# Nanobody mutations against a Rhizobium/Agrobacterium response regulator receiver domain-containing protein

Target sequence: MQTRTTVFAVDDDLSVRETLELVIRSAGWRPILFESAQSFLAAAVLTSPCCLLLDVNMPGVNGLDLQGMITTSRSRMPIIFVSGFGDIPMTVRGLKGGALDFLTKPIDTMALLDAVSSAVASSSFSSPRSNCVSHNWMRLAETP

Starting nanobody, numbered sequentially along the chain: EVQLVESGGGLVQAGGSLRLSCVASGIDLDDILLAWYRQPPGNERDWVATISSSLAVYADSVKGRFTVSRDNAKNTLYLQMNSLEPEDTATYYCWDLWDQIWGQGTLVTVSS

Co-folded model of the target and the binder:
């Protein structure tokens, strides 16, 4: 079975989401984009392999808040922060909290492609649970 | 095997309160991301709230009226529902994001 990498993105800025979508699709990956942490939580979809591009500074539930919610001892979604100008202290906290990398705005296409490729590769199926949103392929209905 | 069992549903008058429970077995609450959803009669499930060890996030339709909490010693997630309205009538489910497991649901009916 061929599984296409899904790249989730959470960013409240429409122009950033449009840019991310174009770059993600150009790499042959499947983009799923959310305007808020709430919409991500409400619609969370089980899939693997994946990673999450996560805006650091968002109103309400910010990127650090969302990172803390979705990171557990059993499962770690690969997270790459997307940091605006002046957000370095928050980005450092996110890296210490387990994020794999960060990207600065405006998004550099090559930097994005490299970061995502590296994050997905380091999060392969070697763990007992999938490194992204858990999927039950090892149950009777893995694949099916 | 992870299992989630909801309870506490029932009939309540508008303006009233009700507390739902979700008991988890086969896994510690600290190791999962849990949420409440609800399915109104004849409609699709709607997200209500998500809770982790550090933060709770609510849908706009319930913010200020509903509160999630957890008791790790009892391995139980709670949904406290206040100021209930007929539009809150639904079957309420708890859900484990990482294992993709739903409970059986508990029916809440709010009469005017």

All structures and binding outcomes here were predicted from modelled interfaces, not measured.

## Round 1: Leu55→Phe

The binder's Leu55, in CDR2, lay against the target's helical Asp65 and Met69. Carrying Phe there, the binder was predicted to bind worse than the starting design, which remained the template. No reliable pose emerged; perhaps a rigid ring fitted this surface poorly.

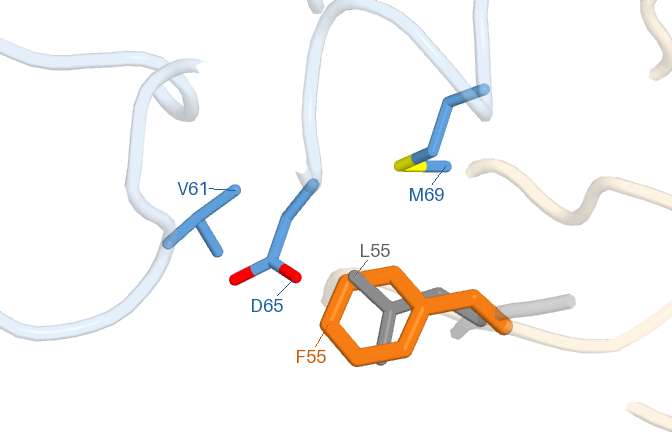
Leu55→Phe near target Val61, Asp65 and Met69, with the old side chain gray, the new one orange and target residues blue. In every panel, a dashed line is a polar contact in that particular model; the text goes by what most predictions agree on, which may be fewer bonds.

## Round 2: Thr50→Ile + Leu97→Met

Thr50 in CDR2 touched target Leu41 and Met69, while Leu97 in CDR3 met target Ala44. The modelled variant seemed a far weaker binder and was dropped. Without a dependable pose, neither mutation could be singled out.

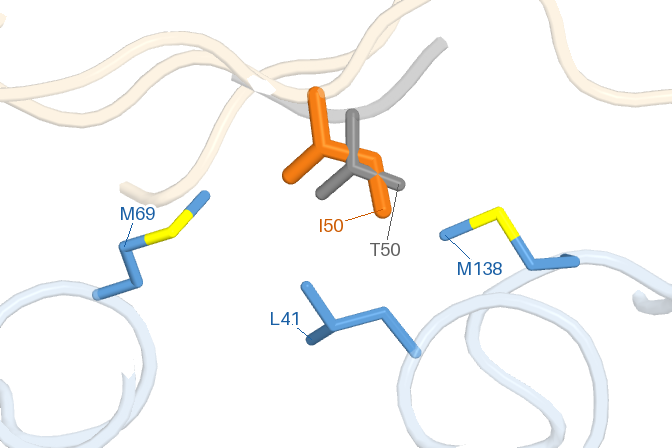
Thr50→Ile with target Leu41, Met69 and Met138.

## Round 3: Ile27→Thr + Ser52→Tyr

Ile27 in CDR1 rested on target Arg74, and Ser52 in CDR2 on target Met69. The pair amounted to a large downgrade in predicted binding and was discarded. The pose was uncertain; tyrosine may have overfilled serine's space, though Thr27 could have contributed.

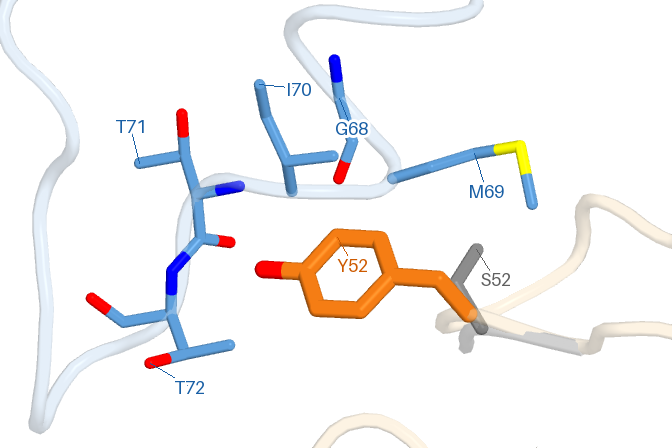
Ser52→Tyr laid onto the earlier design's pose, beside target Gly68 through Thr72.

## Round 4: Leu55→Met

Leu55 still sat against target Asp65 and Met69. Methionine rendered the binder more potent in the prediction, and this became the template. Met55 kept the same partners, so its flexible, unbranched chain probably settled against the helix more comfortably than leucine or phenylalanine.

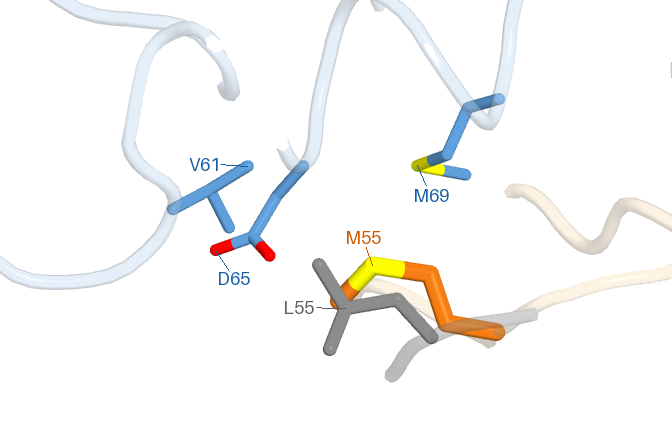
Leu55→Met with target Val61, Asp65 and Met69.

## Round 5: Ser53→Asp + Leu97→Trp

Ser53 in CDR2 had no lasting target contact, and Leu97 now touched target Leu46. Predicted binding improved over the template, and both mutations were carried forward.

Trp97 spanned target Phe40, Leu46 and Ile70, while Asp53 found no steady partner. The pose shifted, bringing binder Asp99 against target Arg129 and parting framework Trp47 from target Leu41. The broad indole covering a hydrophobic patch was the likelier cause, although it was not tested alone.

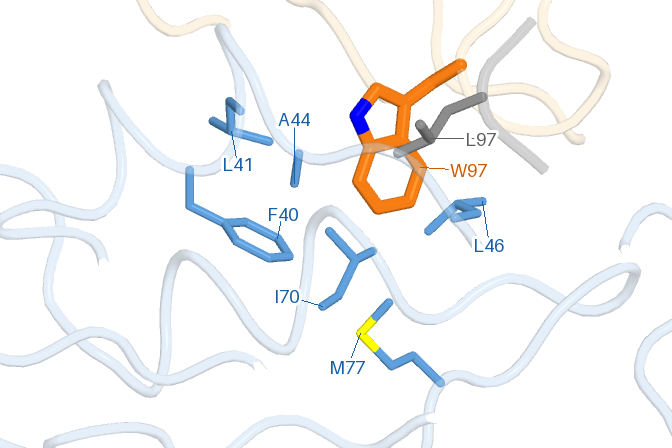
Leu97→Trp among target Phe40, Leu41, Leu46 and Ile70.

## Round 6: Asp99→Ser

Asp99 in CDR3 formed a salt bridge with target Arg129. When serine was introduced, the modelled complex was about as tight, and the template stayed. The pose moved and Ser99 only grazed target Val133, suggesting that the bridge added little net benefit.

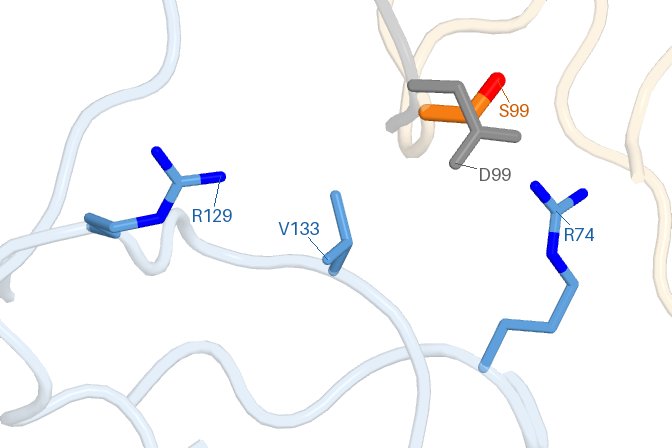
Asp99→Ser with target Arg74, Arg129 and Val133.

## Round 7: Val57→Ala + Asp99→Tyr

Val57 in CDR2 nestled among target Gln38, Leu41, Val61 and Met69; Asp99 paired with target Arg129. With both mutations, the binder was expected to bind worse, so neither was kept.

In a shifted pose, Tyr99 hydrogen-bonded to target Arg74 and touched Pro128, but Ala57 hardly reached its neighbors. Lost hydrophobic packing at 57 was the plausible, unproven cost.

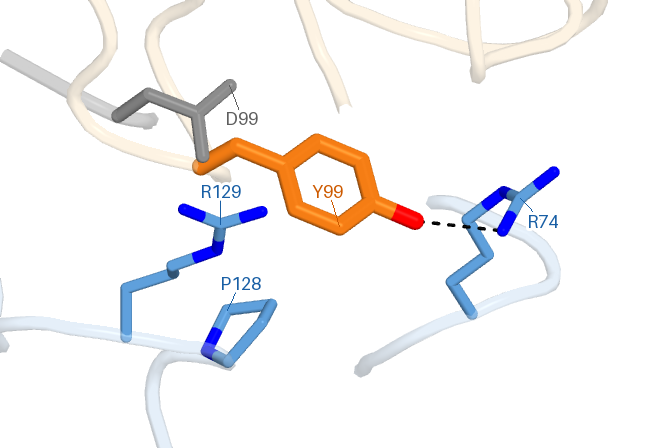
Asp99→Tyr with target Arg74, Pro128 and Arg129.

## Round 8: Tyr58→Trp

Tyr58 in CDR2 only brushed target Gln38. The modelled tryptophan variant seemed no different as a binder and was set aside. Trp58 made no steady contact, so its extra bulk apparently went unused. Elsewhere, binder Trp97 gained a hydrogen bond to the backbone of target Leu41, while Asp99 lost its packing against target Arg129.

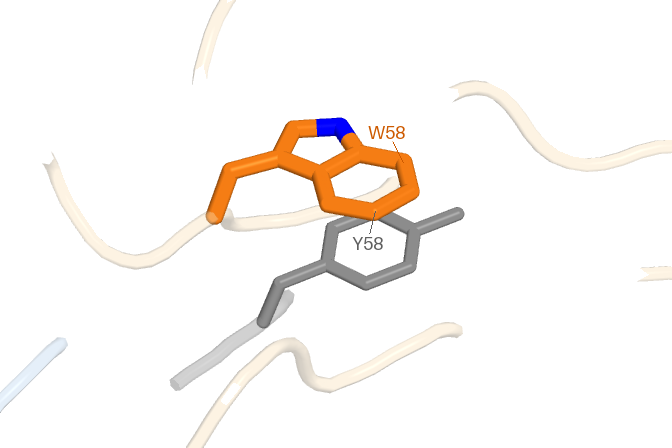
Tyr58→Trp, with no target residue close enough to draw.

## Round 9: Ile27→Val + Asp99→Val

Ile27 now barely reached target Arg74, and Asp99 held its bridge to target Arg129. The pair was neutral for predicted binding and was not retained. Val27 skimmed target Arg74, and Val99 skimmed target Arg74 and Ser134. Again the charge at 99 looked dispensable.

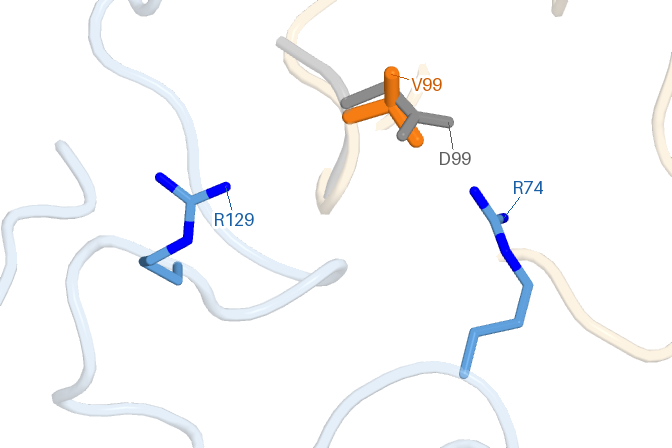
Asp99→Val with target Arg74 and Arg129.

## Round 10: Trp98→Arg + Asp99→Glu

Trp98 in CDR3 lay across the target's loop residues Leu46, Ser75, Arg76 and Met77, beside the Asp99 bridge to target Arg129. These mutations left the binder less potent in the model, and the template stood.

Arg98 sat near the like charges of target Arg74 and Arg129, and Glu99 scarcely touched Arg129. As the pose shifted, binder Asp31 lost its hydrogen bond to target Ser73, and Trp97 left target Ile70. Repulsion and lost aromatic packing at 98 probably mattered most.

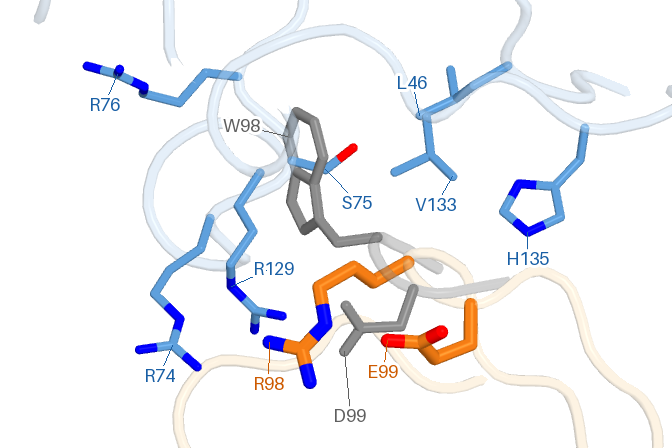
Trp98→Arg + Asp99→Glu near target Leu46, Arg74, Arg76 and Arg129.

## Round 11: Ser52→Thr

Ser52 contacted target Met69. With threonine, predicted binding deteriorated sharply, and serine was kept. Thr52 still touched Met69, and binder Trp98 even gained target Phe125, so the contacts did not explain the loss. Together with the tyrosine variant, this suggested little room at 52.

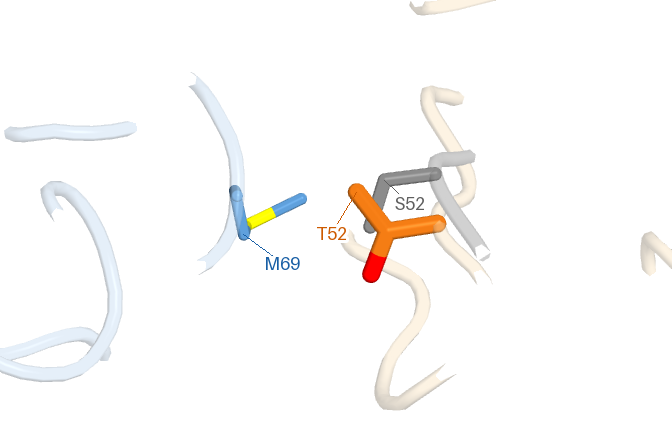
Ser52→Thr beside target Met69.

## Round 12: Thr50→Lys + Tyr58→Glu

Thr50 leaned on target Met69, and Tyr58 lightly touched target Gln38. With both charges introduced, the complex was predicted to be far weaker, and neither was adopted. No trustworthy pose was found. Position 50 may resist longer side chains, which would also fit isoleucine, but neither was tried alone.

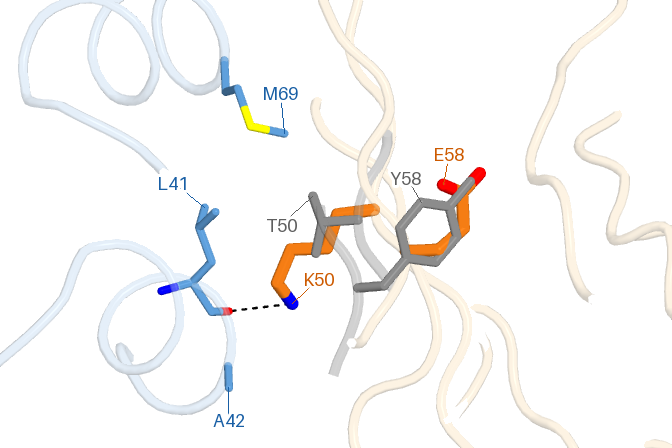
Thr50→Lys + Tyr58→Glu with target Leu41, Ala42 and Met69.

## Round 13: Ile27→Val + Gln100→Pro

Ile27 grazed target Arg74, while Gln100 in CDR3 touched target Trp137 and hydrogen-bonded to the backbone of target Leu46. Carrying both mutations, the binder was predicted to bind better and became the template.

Val27 now packed against Arg74, and Pro100 kept Trp137 without the hydrogen bond. Binder Trp47 regained target Leu41, Met55 reached target Val61, and Asp60 hydrogen-bonded to target Gln38, although Tyr37 lost its bond to target Ala42's backbone. Proline may have steadied CDR3; Val27 had appeared in a neutral pair, but neither mutation was isolated.

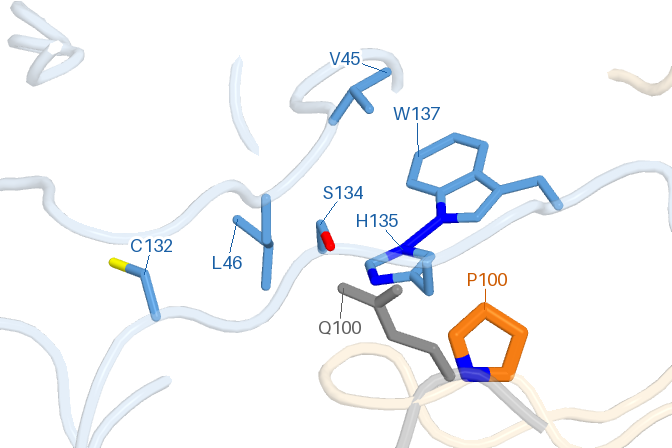
Gln100→Pro near target Leu46, His135 and Trp137.

## Round 14: Trp97→Ile + Pro100→Gln

Trp97 covered target Phe40, Leu41, Leu46 and Ile70 and hydrogen-bonded to Leu41's backbone; Pro100 rested on target Trp137. The modelled variant seemed a weaker binder and was dropped.

Ile97 barely met target Leu46, and Gln100 touched target Val133. The shifted pose restored binder Tyr37's bond and paired Asp99 with target Arg74, but broke several contacts, including Asp60's bond. Isoleucine was probably too small for the patch, though losing proline may also have hurt.

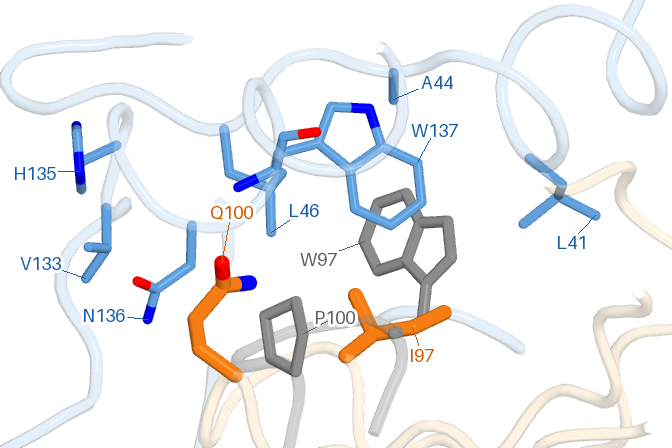
Trp97→Ile + Pro100→Gln near target Leu41, Leu46, Val133 and Trp137.

## Round 15: Ile101→Val

Ile101 in CDR3 had no persistent target contact. Valine was a neutral mutation for predicted binding, and the template stayed. Val101 likewise found no partner, which probably explained the indifference, although binder Tyr37 gained hydrogen bonds to the backbone of target Leu41 and Ala42.

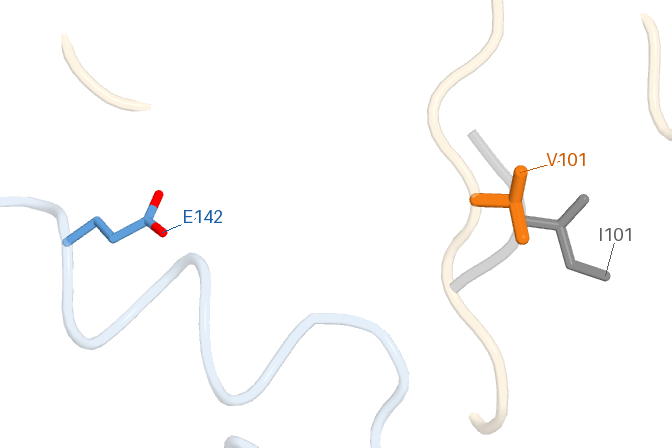
Ile101→Val with target Glu142.

## What the predictions favored

The best design carried Ile27→Val + Ser53→Asp + Leu55→Met + Leu97→Trp + Gln100→Pro. It had a confidently modelled interface and was predicted to bind far better than the start.

Final sequence: EVQLVESGGGLVQAGGSLRLSCVASGVDLDDILLAWYRQPPGNERDWVATISDSMAVYADSVKGRFTVSRDNAKNTLYLQMNSLEPEDTATYYCWDWWDPIWGQGTLVTVSS

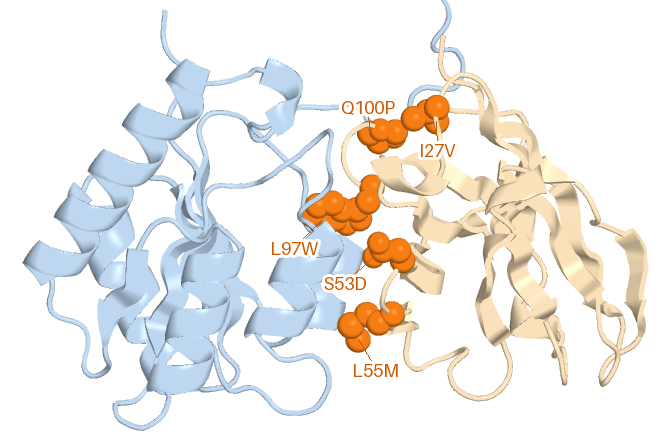
The whole final complex, with the target pale blue, the binder pale orange and side chains differing from the start as orange spheres.

The predictions favored broad hydrophobic coverage from CDR3: Trp97 over target Phe40, Leu41, Leu46 and Ile70, Trp98 along target Ser75 to Met77, and probably Pro100 against target Trp137. Around target Met69, they favored a close CDR2 fit, with small Thr50 and Ser52, flexible Met55 and space-filling Val57. Binder Asp31 and Asp60 supplied hydrogen bonds to target Ser73 and Gln38, though neither was varied.

Positions 58, 99 and 101 tolerated some substitution. The changes to avoid were enlarging 52 or placing phenylalanine at 55 and, on evidence from paired mutations only, enlarging 50, shrinking 57 or 97, or putting positive charge at 98 beside the target's arginines.